User: How does a small helical binder grip a site where lysines and arginines sit among exposed aromatic rings? The target is an RNA 2',3'-cyclic phosphodiesterase from Paenibacillaceae.

Target sequence: MSINEDKWRLFIAVPLPPEIKQKLETWCSEQKTRLDFKKWVHTEDYHITVQFLGDTAPGRLDELLAALTRAAKGIIGPLEMEATGIGTFGRPTSPSVLWAGVRGDVAGLESLHSRVTSENRALGFVPEERRFSPHITLARKFREGARLDPAALQTQPDFGRWTADRLVIYRTHMHKRPMYEAVGSALLT

Starting binder: QEEEEDDDYFIDEFINIMMGASPKVQEKAWDLFDEVLSDDFTDESFYRMMRAVYKLEKEEAEENQ

Predicted starting complex, target first:
Amino acid sequence: MSINEDKWRLFIAVPLPPEIKQKLETWCSEQKTRLDFKKWVHTEDYHITVQFLGDTAPGRLDELLAALTRAAKGIIGPLEMEATGIGTFGRPTSPSVLWAGVRGDVAGLESLHSRVTSENRALGFVPEERRFSPHITLARKFREGARLDPAALQTQPDFGRWTADRLVIYRTHMHKRPMYEAVGSALLT
Amino acid sequence: QEEEEDDDYFIDEFINIMMGASPKVQEKAWDLFDEVLSDDFTDESFYRMMRAVYKLEKEEAEENQ
């Protein structure tokens, strides 16, 4: 356990509205008896990650908020999004992550990711240089010794649509549930 | 074991990148990640692993030209 009070573990995300979070929670609660994941995400913690910032001095928050605001303005308005579909990532019979899919204005979301990473590169945050694959993590770490039945994933649920209107900077508290504290935001309008 | 959440942030970061990689790269990247998780896990060992994964992707891209 790292105890460094001078650093905050930060990431930037698109938050989800309560009605989408509730639909995700309801589906997950129904699945827990069939999908043997060890770690289910708290309802308040569902989100779409845009950029991981890592350990960051709290004194840098103001410049990050200014960068977030610049990334959110101009050519990108609110985005029409949809949460739908289910998948896993990792080894097929013992996946590391269960996720819900993201649809809708994915091109707009990709543009937003590009703007966010570009602004933060100027601040010395080296962005991940790979493809952006938006998703909503629902659970982690399938139980050792169990085997995921592929039939359990045949249902393709629709969790609904929403207008994404902001970006949030979250601080991760590794030992709390819910884990994520909003420490700043910017509107997309 | 109540300390299982310590690696969630890094797992999320690894997954966020790997979802876009080819199946071939994903398979090798999982082997590297398992090694990092089984050793003294640090920011440096994690990002060293991530650079090795980027190298695998570059090599695959060169093979496909």

Model: It has to complement both charged and oily surfaces. The binder's first helix makes most of the contacts, with the second and third at the edges. All structures and binding effects here are computed from modelled complexes, not measured.

User: True or false: E5D/I15V/A61E would cost the binder some of its binding.

Model: False; it is predicted to gain binding and becomes the best design so far. The shorter D5 forms a salt bridge with target K39, which E5 only brushed. V15 keeps the packing against target F89 and V97, and position 61 stays off the interface. The bridge may explain the gain, though it isn't tested alone.

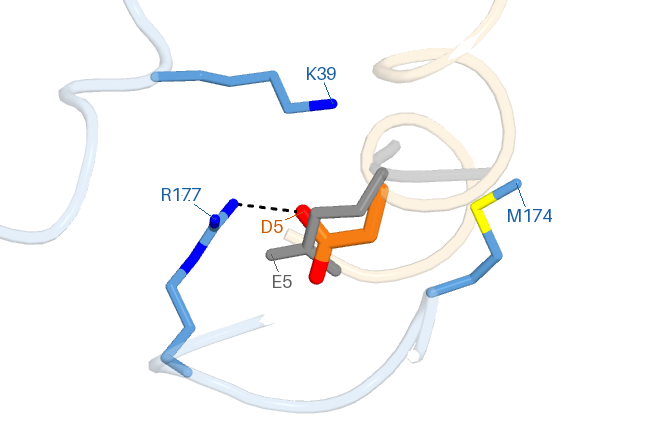
E5D near target K39, M174 and R177, with the old side chain gray, the new one orange and target residues blue. In every panel, a dashed line is a polar contact in that particular model; some don't hold up in repeat predictions, and the text doesn't count them.

User: Predict the outcome of D5M/D12W/E57Y on complex formation.

Model: It is predicted to be strongly disfavoured, with no reliable docking arrangement. D5 and D12 had paired with target K39 and R140, while E57 grazed R130. Removing these acids and adding bulk plausibly suits this basic site poorly.

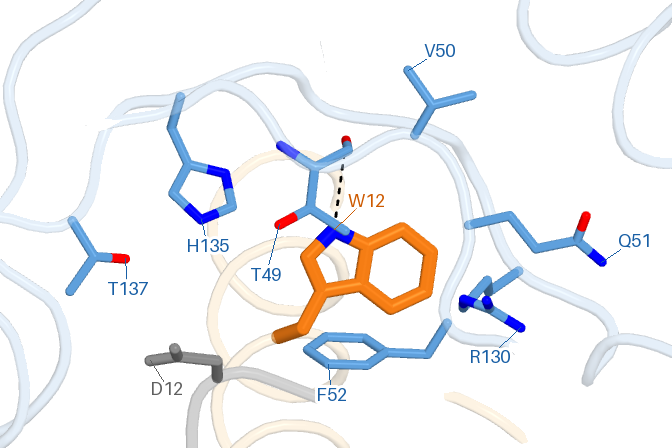
D12W among target T49, F52, H135 and T137.

User: Is D5E/Y9H/V15L something I'd regret ordering, binding-wise?

Model: Probably; predicted binding gets worse. H9 still touches target R9 and F52 but loses tyrosine's backbone hydrogen bonds and its packing on L10, F11 and M174. The binder's bridges to target K39 disappear, and L15 extends to target H135. Any of these could contribute.

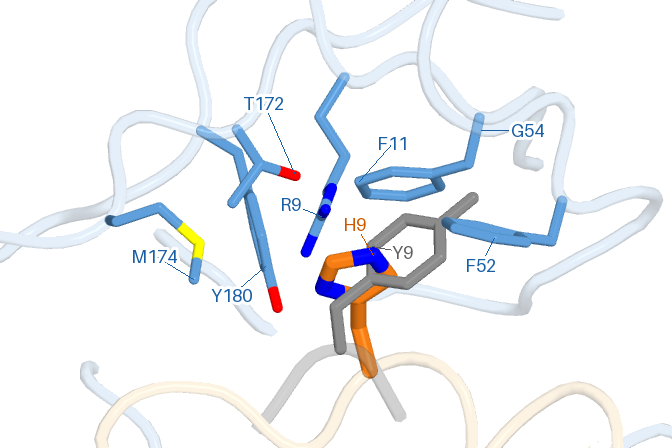
Y9H beside target R9, F11, F52 and M174.

User: True or false: E13I/N16H would weaken binding.

Model: False; predicted binding improves, and both substitutions are carried forward. Position 13 still lies on target F52, now with a hydrophobic side chain that should suit the ring better. H16 keeps F52 and trades target H135 for T49 and F132. The two share the credit.

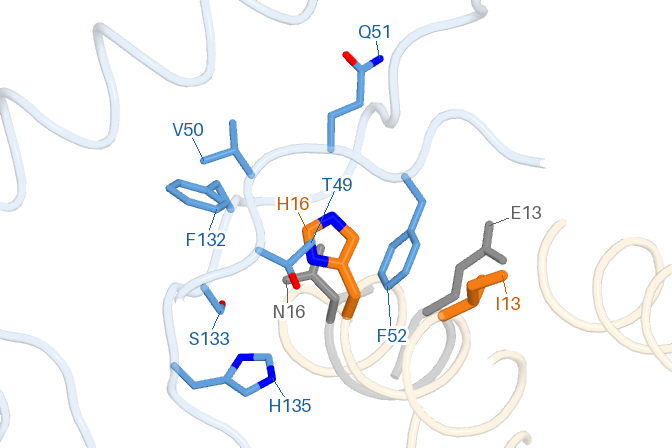
N16H and E13I near target T49, F52, F132 and H135.

User: What does I13E/V15F/V53I do to complex formation?

Model: It is predicted to be disfavoured. E13 puts a charge back against target F52. F15 reaches further, to target W99 and H135, while binder M19 loses target F89, which suggests crowding. Position 53 only skims target R130 either way.

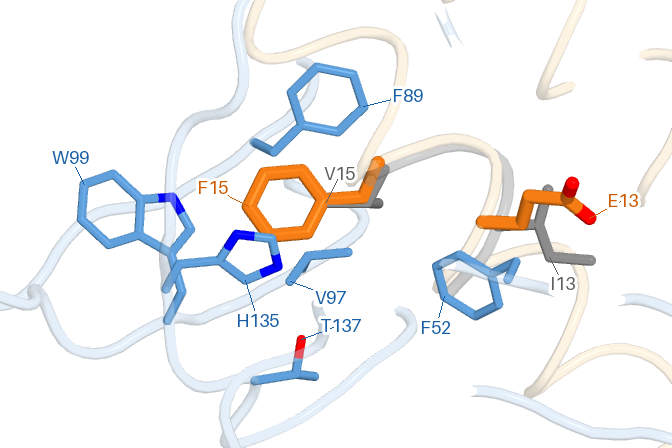
V15F and I13E with target F52, F89, V97, W99 and H135.

User: Would I regret ordering F10D/I17T/M18W?

Model: Probably; predicted binding is far worse, and the complex has no dependable model. F10 had rested on target R9, I17 on E128 and R130, and M18 on F89. Making the first two polar and enlarging the third may spoil that nonpolar packing.

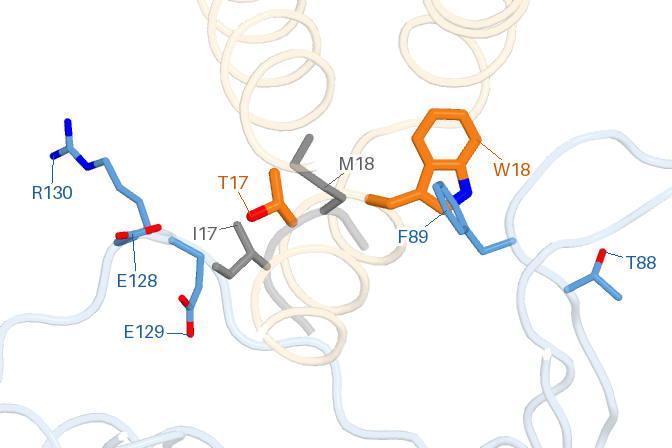
M18W and I17T near target F89, E128 and R130.

User: True or false: D43E would cost some binding.

Model: False; this single substitution is predicted to gain binding and joins the best design so far. Both acids bridge to target R9 and sit near the like-charged target D55, and binder D5 even loses a bridge to target K141. Extra reach may improve the geometry, but the contacts don't explain the gain.

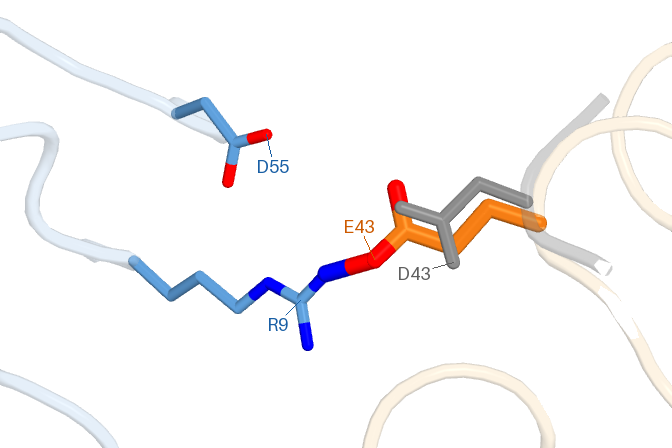
D43E with target R9 and D55.

User: Predict the effect of D6E on complex formation.

Model: It is predicted to be essentially unaffected, so D6 stays. Aspartate grazes target M174 and H175, whereas glutamate settles against M174, apparently to little benefit.

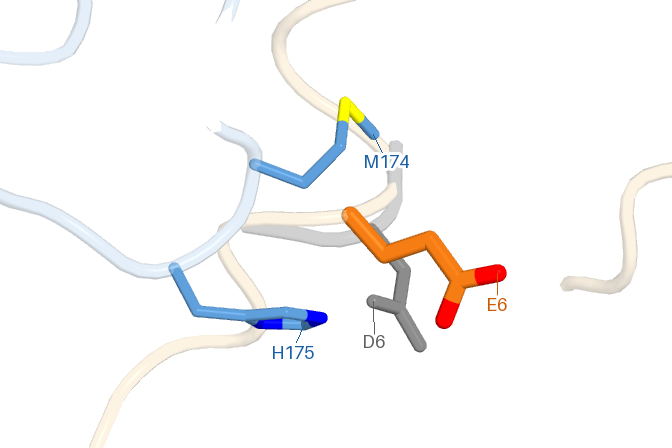
D6E beside target M174 and H175.

User: Is E2K/G20A/E43R an order I'd regret?

Model: Probably; predicted binding falls sharply. R43 pairs with target D55 but faces target R9, its former partner, with a like charge. A20 contacts target R131, and K2 has no steady partner. Binder D7, D8 and Y9 also lose target K39, M179 and T172 respectively. Charge reversal is a suspect, though not isolated.

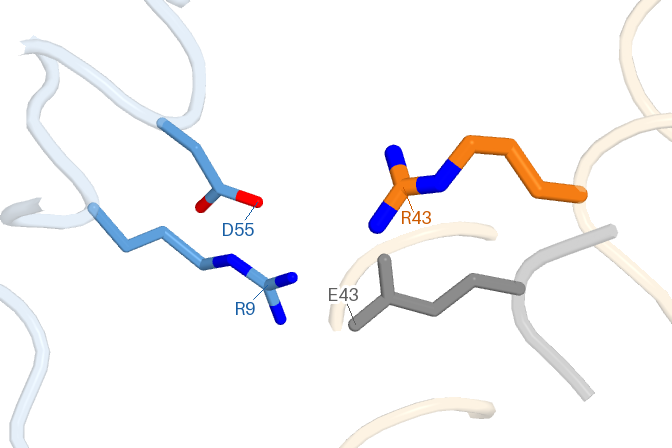
E43R with target R9 and D55.

User: True or false: G20P/D34E would reduce binding.

Model: True, much of the predicted binding is lost. P20 meets target R131 and S133, which glycine hardly touched, and E34 keeps the bridge to target R91. However, binder D7, D8 and Y9 shed the same contacts as in the previous mutant. Proline's rigid backbone may distort the first helix.

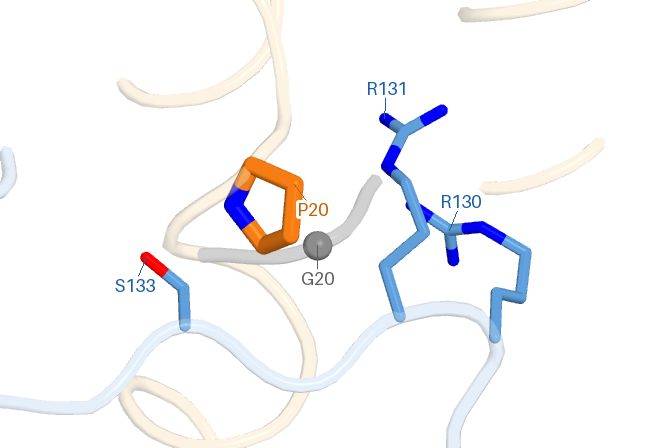
G20P against target R130, R131 and S133.

User: How does E4D affect complex formation?

Model: It is predicted to stay about the same, so E4 remains. E4 skims target K39 and H175; D4 makes a backbone hydrogen bond to K39 and a bridge to target K141. Such exposed pairings may add little in water.

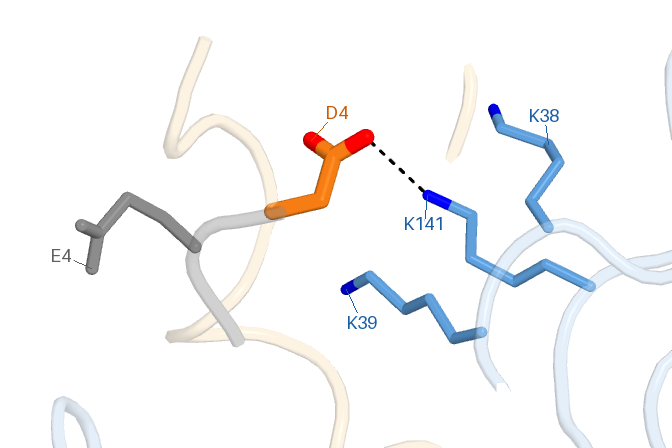
E4D near target K38, K39 and K141, with the old binder laid onto the new pose.

User: Would I regret E2L/E57K?

Model: Probably; predicted binding gets worse. L2 finds no steady partner. K57 gives up the salt bridge to target R130 for a hydrogen bond to target E128's backbone, and binder I17 and W30 lose target R130 and F89. An acid likely suits that arginine better.

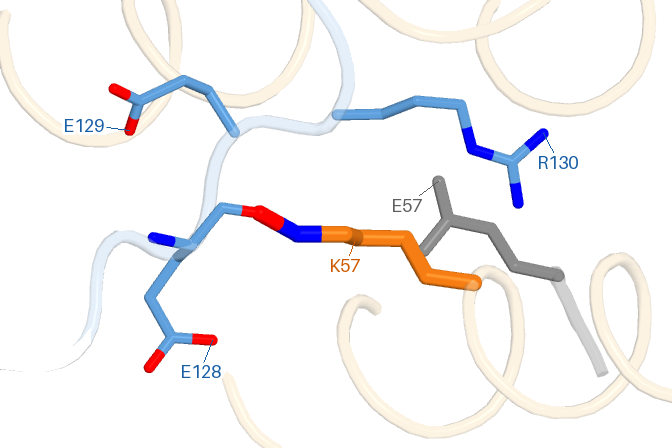
E57K beside target E128, E129 and R130.

User: True or false: D6N/D8N would sacrifice binding.

Model: False; predicted binding is retained, though the mutant isn't adopted. N8 replaces bridges to target K39 and R140 with a hydrogen bond to K39, still packing on R140 and M179. N6 rests on target H175. These two charges appear dispensable.

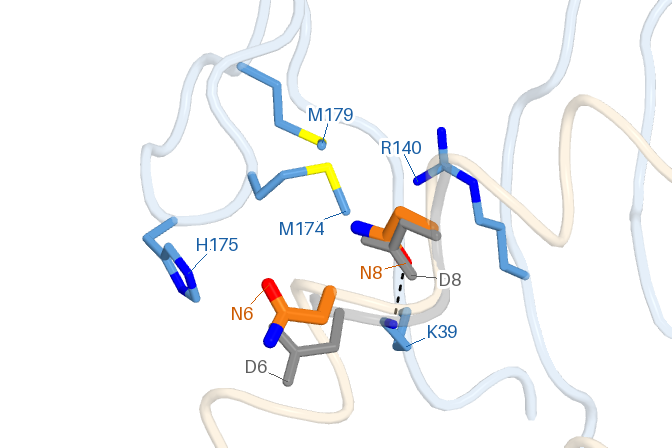
D8N and D6N near target K39, R140, H175 and M179.

User: Predict the outcome of M19I/D34E for the complex.

Model: Its formation is predicted to be disfavoured. I19 keeps target W99, S133 and H135 but loses F89, perhaps lacking methionine's flexible reach. Binder D7, D8 and Y9 lose contacts again. E34 still bridges to target R91, but it appears in two weaker mutants and can't be cleared.

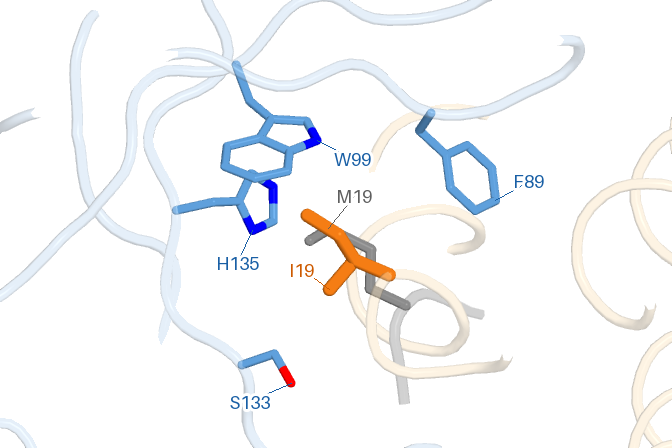
M19I among target F89, W99, S133 and H135.

User: Is E3R/D8L/G20D something I'd regret ordering?

Model: Not really; predicted binding is about unchanged, and the best design so far stands. L8 swaps salt bridges for packing along target K39, R140 and K141. D20 hydrogen-bonds to target R131's backbone, and R3 has no steady contact. Position 20 evidently needn't be glycine, although gains and losses could be cancelling.

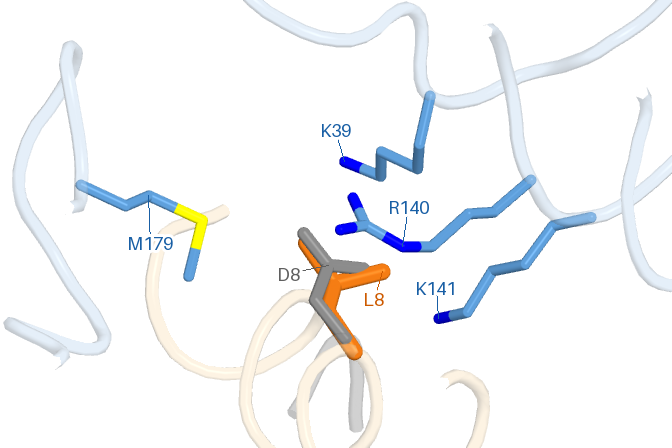
D8L with target K39, R140, K141 and M179.

User: True or false: E2I/D6E/D31N would cost some binding.

Model: False; it is predicted to gain binding, and the set is kept. E6 packs on target M174 and H175 and hydrogen-bonds to H175, as binder D5 now does. N31 holds target R91 by a hydrogen bond instead of a salt bridge, and I2 has no steady contact. Since D6E alone was neutral, the gain presumably involves the other substitutions.

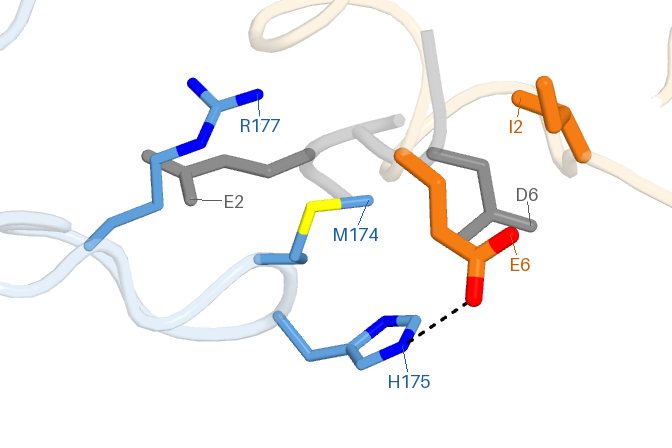
D6E and E2I near target M174, H175 and R177.

User: Which design is best overall?

Model: That last mutant, which carries E2I/E5D/D6E/E13I/I15V/N16H/D31N/D43E/A61E. It is predicted to bind far better than the starting binder, with a confidently modelled interface.

Final binder: QIEEDEDDYFIDIFVHIMMGASPKVQEKAWNLFDEVLSDDFTEESFYRMMRAVYKLEKEEEEENQ

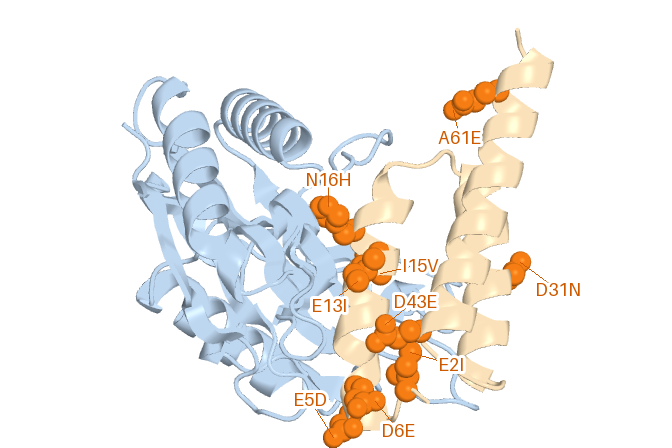
The final complex, with the target pale blue, the binder pale orange and side chains that differ from the start as orange spheres.

User: So what does this target want from a binder?

Model: The predictions favour a first helix with an acidic start and a closely fitting, largely hydrophobic face. Binder positions 4 to 8 and D12 meet target K39, R140, K141 and H175, although position 8 can do without its charge. Binder Y9, I13 and H16 cover target F52, while a small V15, M18, a flexible M19 and W30 gather around target F89. At the edges, the models favour glutamates at binder 43 and 57, facing target R9 and R130, and polar N31 and D34 at target R91.

They argue against positive charges at 43 or 57, bulk at 12, 15 or 18, small polar residues at 10 or 17, histidine at 9, isoleucine at 19, and alanine or proline at 20. Each warning comes from mutants with several substitutions, so all are provisional. Extra contacts alone don't ensure better predicted binding.